The target is RelE, the toxin of an archaeal toxin–antitoxin addiction module, and the binder is a nanobody, numbered sequentially along its chain. Every structure and every conclusion about binding here is computed, not measured.

Target sequence: MYTDIYSEEITKKLAKLKKKDQKQYEKVLKKIDQILDNPQHRYKELHFIMKGVKRVHIGHFVLVFKINHINKIISFEDYDHHDNIYL

Starting nanobody: QVQLQESGGGSVQAGGSLKLSCAASGRDVSIDRMGWFRQAPGQDREFVATINTGGRTEYADSVKGRFTISRDNAKNTGYLQMNSLKPEDTAVYYCAASEGPVSFLNLASLYWGQGTQVTVSS

Backbone model:
């Protein structure tokens, strides 16, 4: 069982998303649940240089997270349009 | 602001059952995660169970297989079915909730009910 934690950054962005677009917000929550239920899945890294930082796409947006298998923690770090996430 | 009201507490003999309810109210209430904590006299508040809008549940090891958390999203109400109760389950049970994806490890970020007493006698 993995425990979820959330950065200040994603907390603010998801609070705004909930008010702006509830359907997309629900997709994000569903994806978070899927990641928590599948911690051993080989998720793609966000960037070659940023080892251990994982991402999944949700439409035109990207959910960024880290998995700590030792402590069984998944840290959700950011959610933003792909234009703002990839340098 | 979210207000939480627990109900269904009381006294029962060991081996008995109780069902707790937690109704959330307020302006434009949208609860993502609901859960239960409990506190026995002289002890810290302890996690019991949590459920999110999608139905994903987590339980403390001490209650797995005996307690079942559920919710009715349309009513903004959560439920805790407590079966096979033991004297060790005696505590004040608190409903907790969040409107965002907030870790239940961060107790200060949760909304809290006032608590309902559960007493299990041998």
């Amino acid at each position: 069982m993995y425990t979820d934690i959330y950065s200040e950054e994603i907390t603010k962005k998801l609070a705004k998303l909930k008010k702006k677009d509830q359907k997309q917000y629900e997709k994000v929550l569903k994806k978070i649940d899927q990641i928590l239920d599948n911690p051993q899945h080989r998720y793609k890294e966000l960037h070659f240089i940023m080892k251990g930082v994982k991402r999944v796409h949700i439409g035109h947006f990207v959910l960024v997270f880290k998995i700590n298998h030792i402590n069984k923690i998944i840290s959700f770090e950011d959610y933003d349009h792909h234009d703002n996430i990839y340098l | 602001q979210v207000q939480l009201q627990e109900s269904g507490g009381g006294s029962v003999q060991a081996g008995g059952s109780l069902k707790l309810s937690c109704a959330a109210s307020g302006r434009d209430v949208s609860i993502d995660r609901m859960g239960w904590f409990r506190q026995a006299p002289g002890q810290d508040r302890e996690f019991v169970a949590t459920i999110n809008t999608g139905g994903r549940t987590e339980y403390a090891d001490s209650v797995k297989g005996r307690f079942t958390i559920s919710r009715d999203n349309a009513k903004n109400t959560g439920y805790l079915q407590m079966n096979s109760l033991k004297p060790e389950d005696t505590a004040v049970y608190y409903c907790a909730a969040s409107e965002g994806p907030v870790s239940f490890l961060n107790l200060a970020s949760l909304y809290w009910g006032q608590g309902t007493q559960v007493t299990v006698s041998s």

The site combines the target's N-terminal loop and strand (M1 to Y6) with helical residues from E8 to D37. At the start, the nanobody's CDR1 meets target K18 and Y25, and its R33 forms a salt bridge with target D4. CDR2 reaches the acidic D33 and D37, while CDR3 lies against the strand and the hydrophobic patch around L14. All changes below are in the nanobody.

## Mutant 1

Suppose E58P+G100P+S103E is introduced into the starting design: what happens to binding? It likely weakens greatly, and the changes are dropped.

No reliable complex emerges. Originally, E58 in CDR2 rests on target M1, while in CDR3, G100 grazes target Y25 and S103 hydrogen-bonds to the target's D4 backbone and touches I5. Prolines restrict the backbone and glutamate brings negative charge near D4, so any of these changes could be responsible.

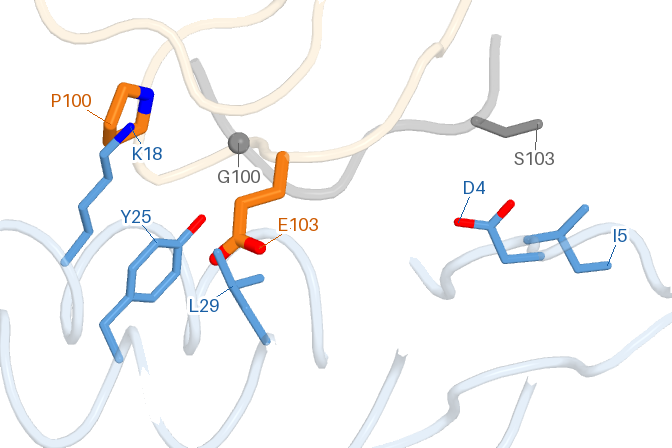
S103E and G100P are overlaid on the earlier pose near target D4, I5 and Y25, with old side chains gray, new ones orange and target residues blue. Only one of the repeated predictions is pictured each time, with dashes for its possible hydrogen bonds; the text counts only contacts that most of the models share.

## Mutant 2

Does E58Y+P101I leave binding intact? No, it is predicted to impair binding severely, so the starting design stays.

Before the change, E58 touches target M1, and P101 in CDR3 nestles among target Y6, L14 and Y25. The mutant has no dependable pose. Isoleucine keeps the hydrophobic character but lacks proline's ring, although its effect cannot be separated from the tyrosine's.

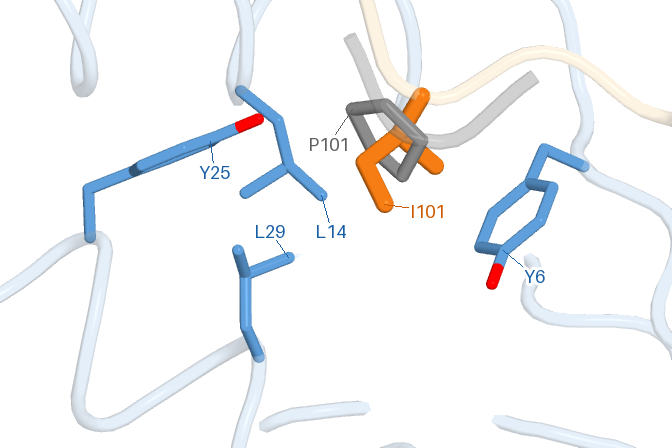
P101I is shown with target Y6, L14, Y25 and L29.

## Mutant 3

True or false: T53S+G100I would boost affinity. True, predicted affinity goes up, and this becomes the best design so far.

Where glycine only grazes target Y25, I100 lies against T11, A15 and Y25, plausibly covering surface that glycine leaves bare. Position 53 in CDR2 just brushes target L29 either way. Elsewhere, binder E58 gains a hydrogen bond to target T3 but nears the like-charged D4, and binder D32 loses its hold on K18 and Y25.

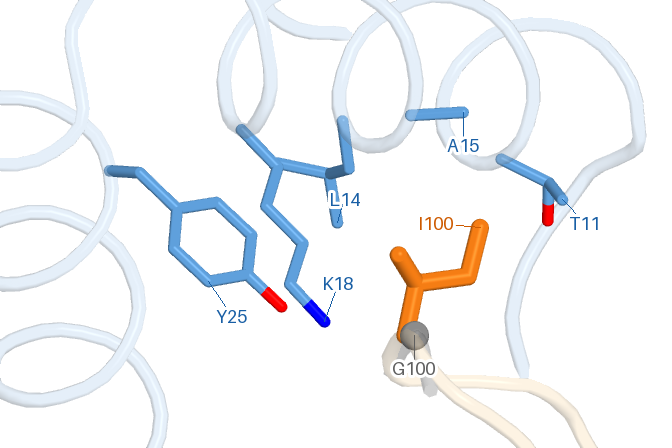
G100I is shown with target T11, A15 and Y25.

## Mutant 4

How does S30N+P101K change affinity? It probably lowers it sharply, and neither change is kept.

S30 in CDR1 hydrogen-bonds to target K18, and P101 sits against target Y6, L14 and L29. With both replaced, the complex cannot be placed with confidence. Burying a charged lysine in that hydrophobic patch is a plausible cost, and asparagine may also disturb the bonding to K18.

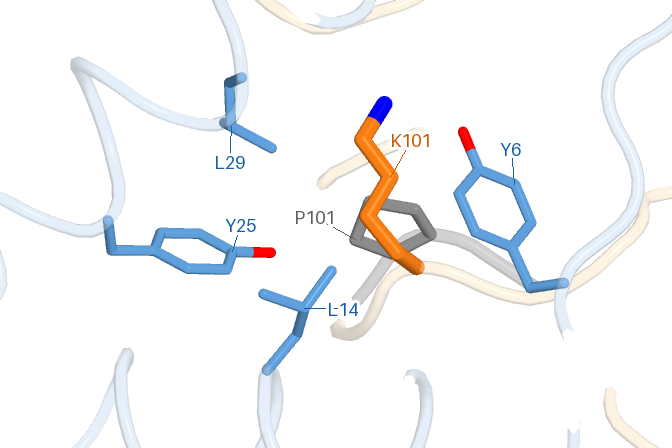
P101K is shown with target Y6, L14, Y25 and L29.

## Mutant 5

Which binds more strongly, E58S+V102I or the best design so far? The existing design does, by a wide predicted margin, and it stays.

E58 hydrogen-bonds to target T3, which the shorter serine may not reach. V102 in CDR3 makes only glancing contact with target Y6 and T11. The mutant yields no trustworthy pose, and these modest contacts do not explain so large a drop.

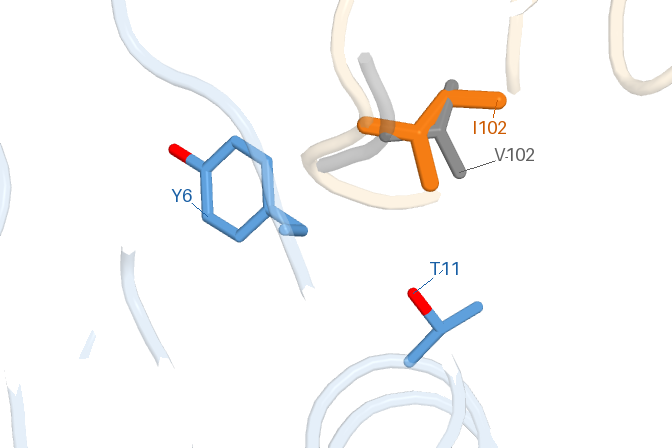
V102I is shown with target Y6 and T11.

## Mutant 6

Suppose I100L+S103K is introduced: what happens to binding? It probably weakens a great deal, so both changes are set aside.

I100 covers target T11, A15 and Y25, and S103 rests on target I5. The mutant finds no convincing pose. Leucine branches differently from isoleucine, and lysine may be too long to fit beside the strand, even with the acidic D4 nearby.

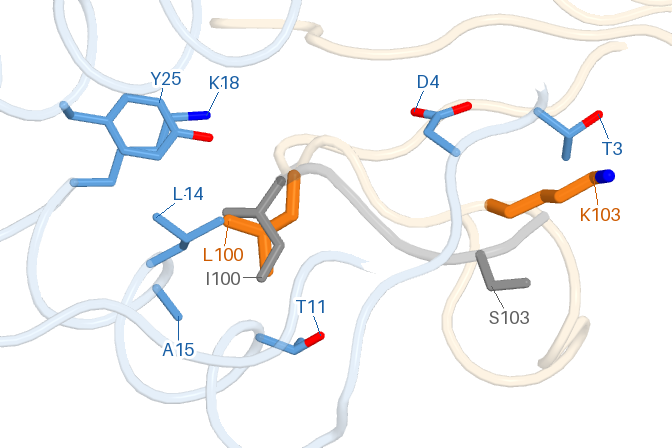
I100L and S103K are shown with target T3, D4, T11, A15 and Y25.

## Mutant 7

Does N52S+I100F leave binding intact? No, predicted binding is impaired, and the pair is not adopted.

In CDR2, serine preserves asparagine's hydrogen bond to target D33. F100 keeps target A15 but trades T11 and Y25 for K18, suggesting that the flat ring fits less well than isoleucine. Binder R56 gains packing against target D33, while E58 and S103 lose their contacts with target T3 and I5.

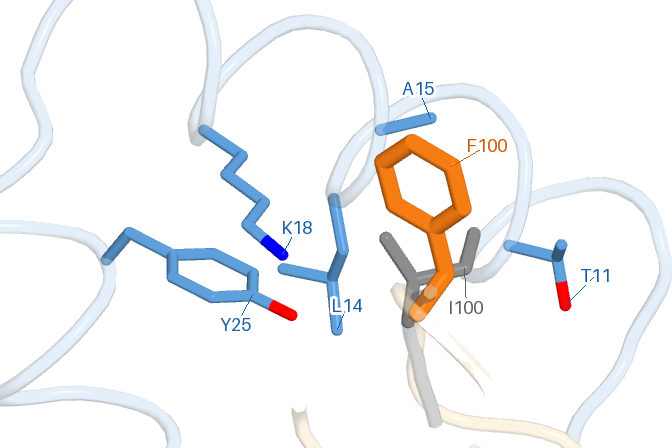
I100F is shown with target T11, A15, K18 and Y25.

## Mutant 8

True or false: S53V+I100G+P101V would boost affinity. False; predicted affinity stays about level, so the best design so far is unchanged.

Glycine gives up target T11 and A15. V101 keeps target Y6 and L14 but loses L29, which position 53 still only brushes. Binder D32 recovers its salt bridge to target K18 and its contacts with Y25, perhaps offsetting those losses, while E58 leaves target T3. Valine at 101 appears tolerable in this setting.

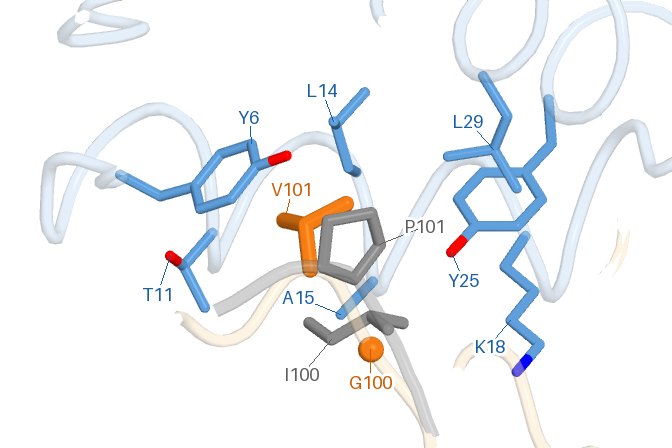
P101V and I100G are shown with target Y6, T11, L14, A15 and L29.

## Mutant 9

How does E58G+E99L change affinity? It probably lowers it, and neither change goes forward.

Glycine at 58 loses the hydrogen bond and packing with target T3. In CDR3, L99 retains glutamate's backbone hydrogen bond to target K18, but binder S30 loses a hydrogen bond to that lysine. Removing an acid near K18 may add to the cost.

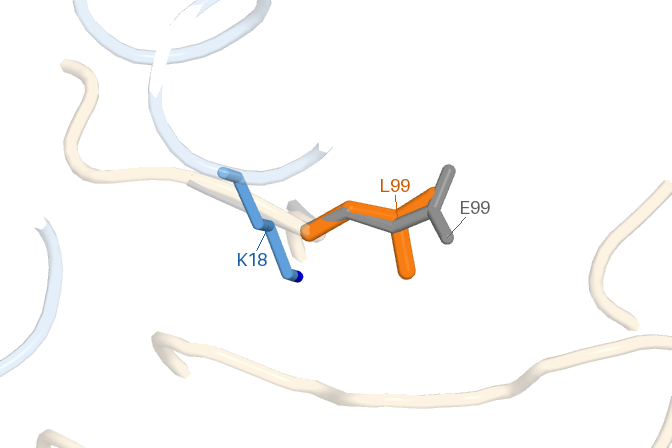
E99L is shown with target K18.

## Mutant 10

Which binds more strongly, N52W+R56N+I100T or the best design so far? The existing design is predicted to be far stronger and is retained.

There, N52 hydrogen-bonds to target D33, R56 in CDR2 forms salt bridges with D33 and D37 and leans on L36, and I100 covers T11, A15 and Y25. The mutant has no reliable pose. It adds bulk, removes a positive charge facing acids and makes a hydrophobic contact more polar, all plausible penalties.

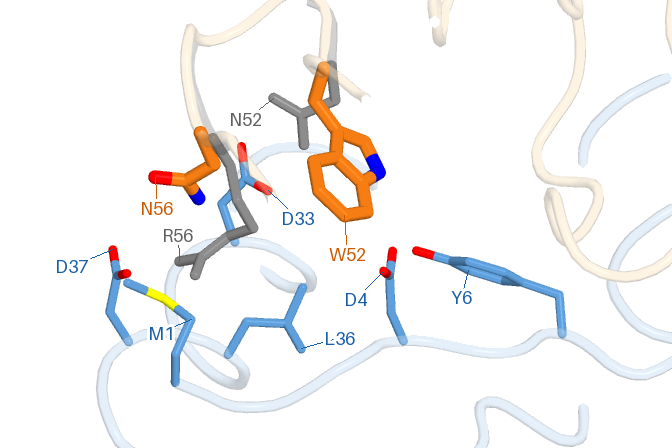
R56N and N52W are overlaid on the earlier pose near target D33, L36 and D37.

## Mutant 11

Suppose I31L+N52S is introduced: what happens to binding? It likely improves greatly, and this becomes the best design so far.

I31 in CDR1 has no lasting contact, whereas L31 lies along the target helix against Q22, Y25, E26 and L29. S52 keeps the hydrogen bond to target D33. Binder E99 gains a salt bridge to target K18 and R56 packs against D33, although S30 loses its bonds to K18, R27 approaches that like charge, and E58 loses its bond to T3.

The leucine's new packing is the most visible explanation, but neither change is tested alone.

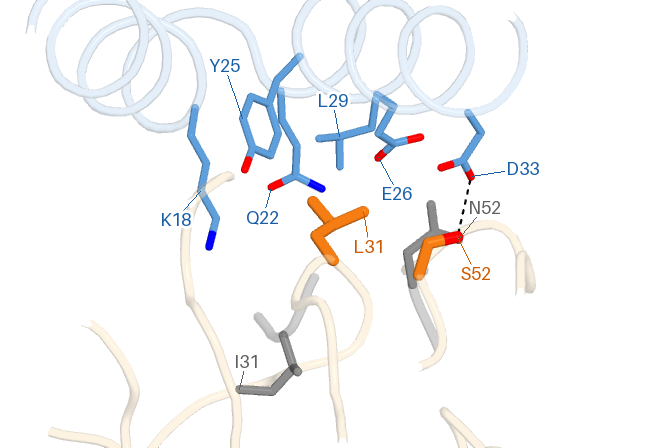
I31L and N52S are shown with target Q22, Y25, E26, L29 and D33, with the old binder overlaid on the new pose.

## Mutant 12

Does E58D+N106D+S109K leave binding intact? Yes, and it is predicted to improve it, so all three changes are carried forward.

In CDR3, S109 has no steady partner, but K109 reaches target E8 to form a salt bridge, a likely source of the gain. Shortening E58 to aspartate loosens its contact with target M1. Position 106, also in CDR3, has no stable target contact before or after.

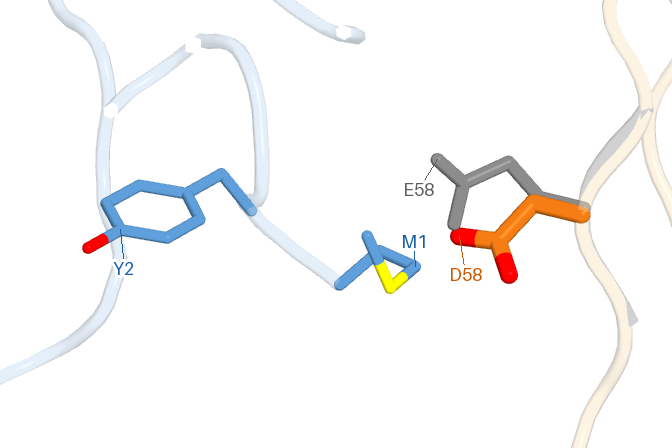
E58D is shown with target M1 and Y2.

## Mutant 13

True or false: I100V+L105T+K109H would boost affinity. False; predicted affinity goes down, and the changes are discarded.

Each replacement shortens a CDR3 side chain. V100 keeps target A15 but loses T11, and T105 loses leucine's packing on target T3. Histidine at 109, usually uncharged, does not reproduce the salt bridge to target E8. The penalty may be shared among them.

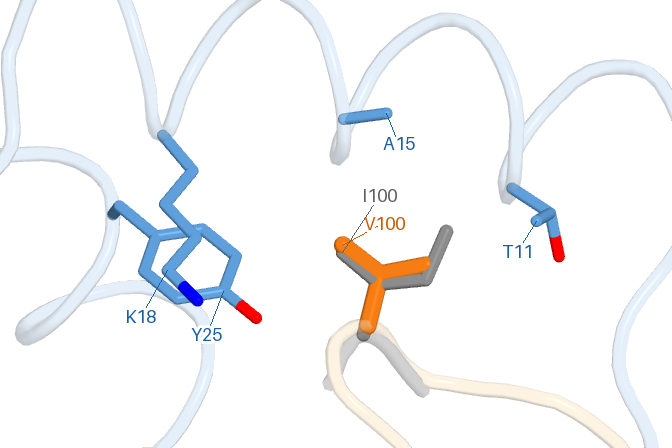
I100V is shown with target T11 and A15.

## Mutant 14

How does V102A+L105Y change affinity? It probably lowers it, leaving the best design so far in place.

A102 still skims target Y6 but no longer T11, and Y105 rests on target T3 as leucine does. Binder I100 shifts from target T11 toward L14 and Y25, and R56 gains a hydrogen bond to the target's Y2 backbone. With both gains and losses, the contacts do not clearly explain the decline.

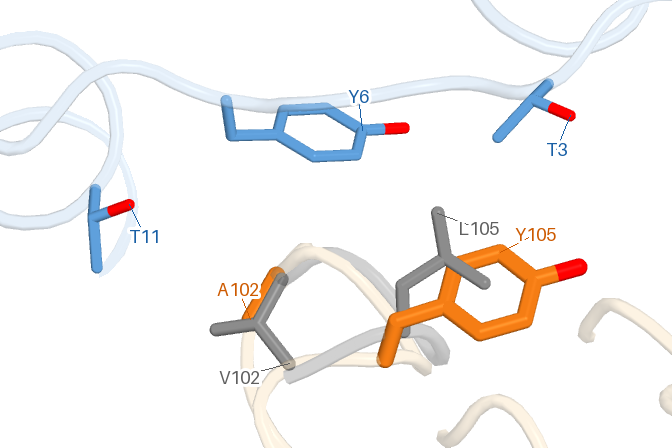
L105Y and V102A are shown with target T3, Y6 and T11.

## Mutant 15

Which binds more strongly, I100F+S103E or the best design so far? The existing design looks far stronger in the prediction, and it stays.

F100 again holds target A15 while losing T11. Serine's packing on target I5 gives way to glutamate's faint contacts with D4, I5 and Y6. Since both glutamate and lysine at 103 appear in poorly faring mutants, size may matter here as well as repulsion from D4.

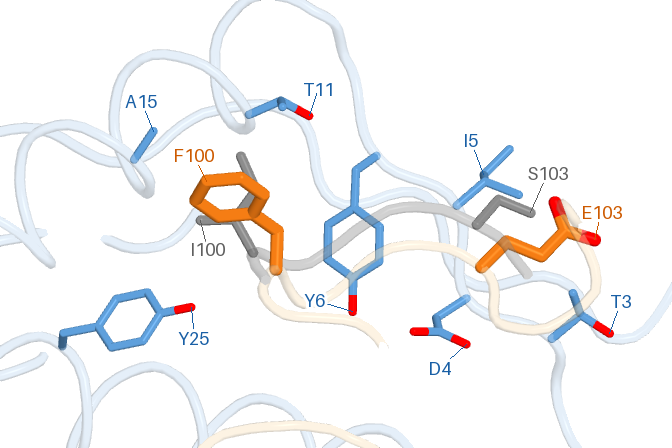
I100F and S103E are shown with target D4, I5, Y6, T11 and A15.

## Mutant 16

Suppose E99P+P101I is introduced: what happens to binding? It probably weakens, so the pair is dropped.

P99 makes a backbone hydrogen bond to target K18, but glutamate's salt bridge to K18 and backbone bond to Y25 disappear. I101 keeps target Y6 and L29 while losing L14 and Y25. Binder L31 and I100 also lose target L29 and T11, respectively, suggesting that the loops sit less snugly.

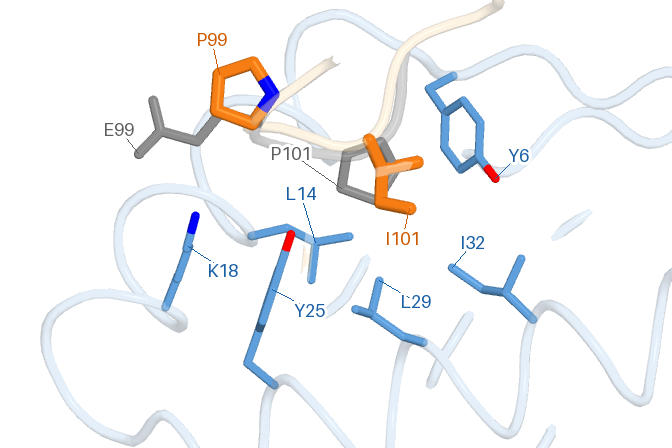
P101I and E99P are shown with target Y6, L14, K18, Y25 and L29.

## Mutant 17

Does R56A+I100H+P101R leave binding intact? No, predicted binding is severely impaired, and none of the changes is kept.

No credible pose remains. Alanine cannot replace R56's salt bridge to target D37 and is probably too short to pack along D33 and L36. Histidine and arginine bring polar groups to where I100 and P101 cover a largely hydrophobic target surface. Any of these could be costly.

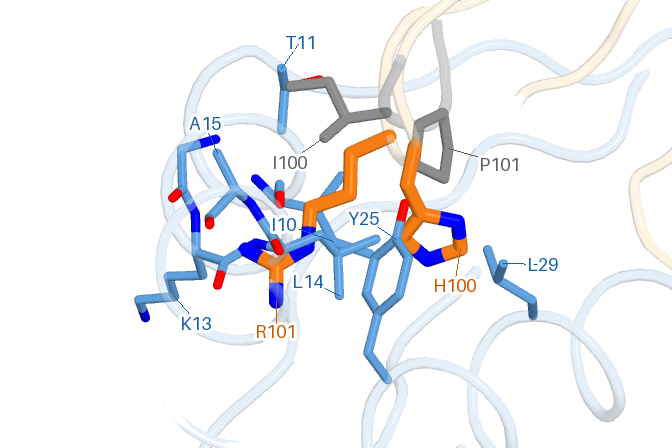
P101R and I100H are overlaid on the earlier pose near target T11, L14, A15, Y25 and L29.

## Mutant 18

True or false: S53Q+P101L would boost affinity. False; predicted affinity falls, and the pair is not adopted.

Q53 packs against target L29, which serine only brushes. L101 keeps target Y6 and L29, reaches I32 and makes a backbone hydrogen bond to Y25, but loses proline's packing on L14 and Y25. Binder L31 loses L29. Binder E99 trades its K18 salt bridge and Y25 bond for a backbone bond to K18, while D32 takes over the salt bridge. The new contacts may come at the expense of better-fitting ones.

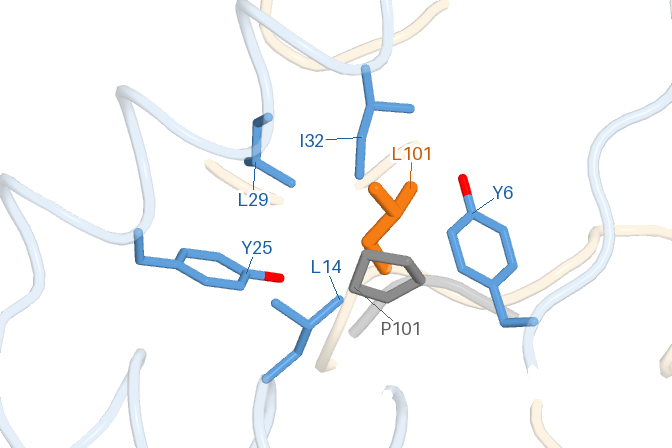
P101L is shown with target Y6, L14, Y25, L29 and I32.

## What this target wants from a binder

The best design overall is mutant 12, carrying I31L+N52S+T53S+E58D+G100I+N106D+S109K. It has a confidently modelled interface and is predicted to bind far better than the start.

Final nanobody: QVQLQESGGGSVQAGGSLKLSCAASGRDVSLDRMGWFRQAPGQDREFVATISSGGRTDYADSVKGRFTISRDNAKNTGYLQMNSLKPEDTAVYYCAASEIPVSFLDLAKLYWGQGTQVTVSS

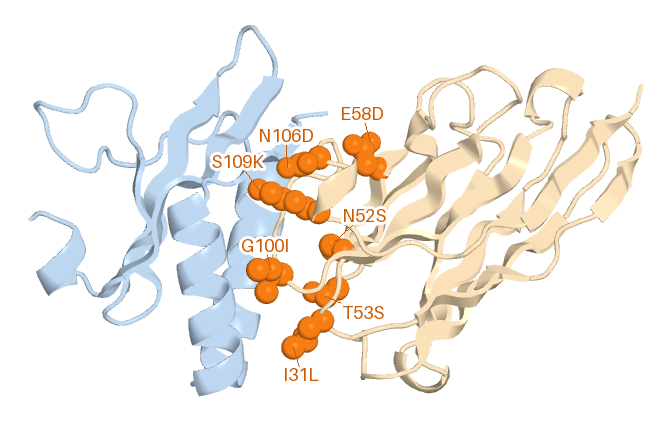
The whole final complex is shown with the target pale blue, the binder pale orange and side chains that differ from the start as orange spheres.

The predictions favor a closely fitted hydrophobic center: binder leucine at 31 against the target helix around Y25 and L29, isoleucine at 100 over T11 and A15, and proline at 101 among Y6, L14, Y25 and L29. Valine at 101 appears tolerated in one combination. Along the target strand, they favor a small serine at 103 beside I5 and leucine at 105 on T3.

Around this center, they favor complementary charges: binder R33 with target D4, R56 with D37, E99 with K18, and K109 with E8. A small hydrogen-bonding side chain at 52 suits target D33.

They disfavor charged residues at 101, long charged ones at 103, aromatic or polar ones at 100, and removal of the salt bridges. Because every mutant combines changes, these preferences are inferences, but together they suggest that matching shape and charge matters more than adding bulk.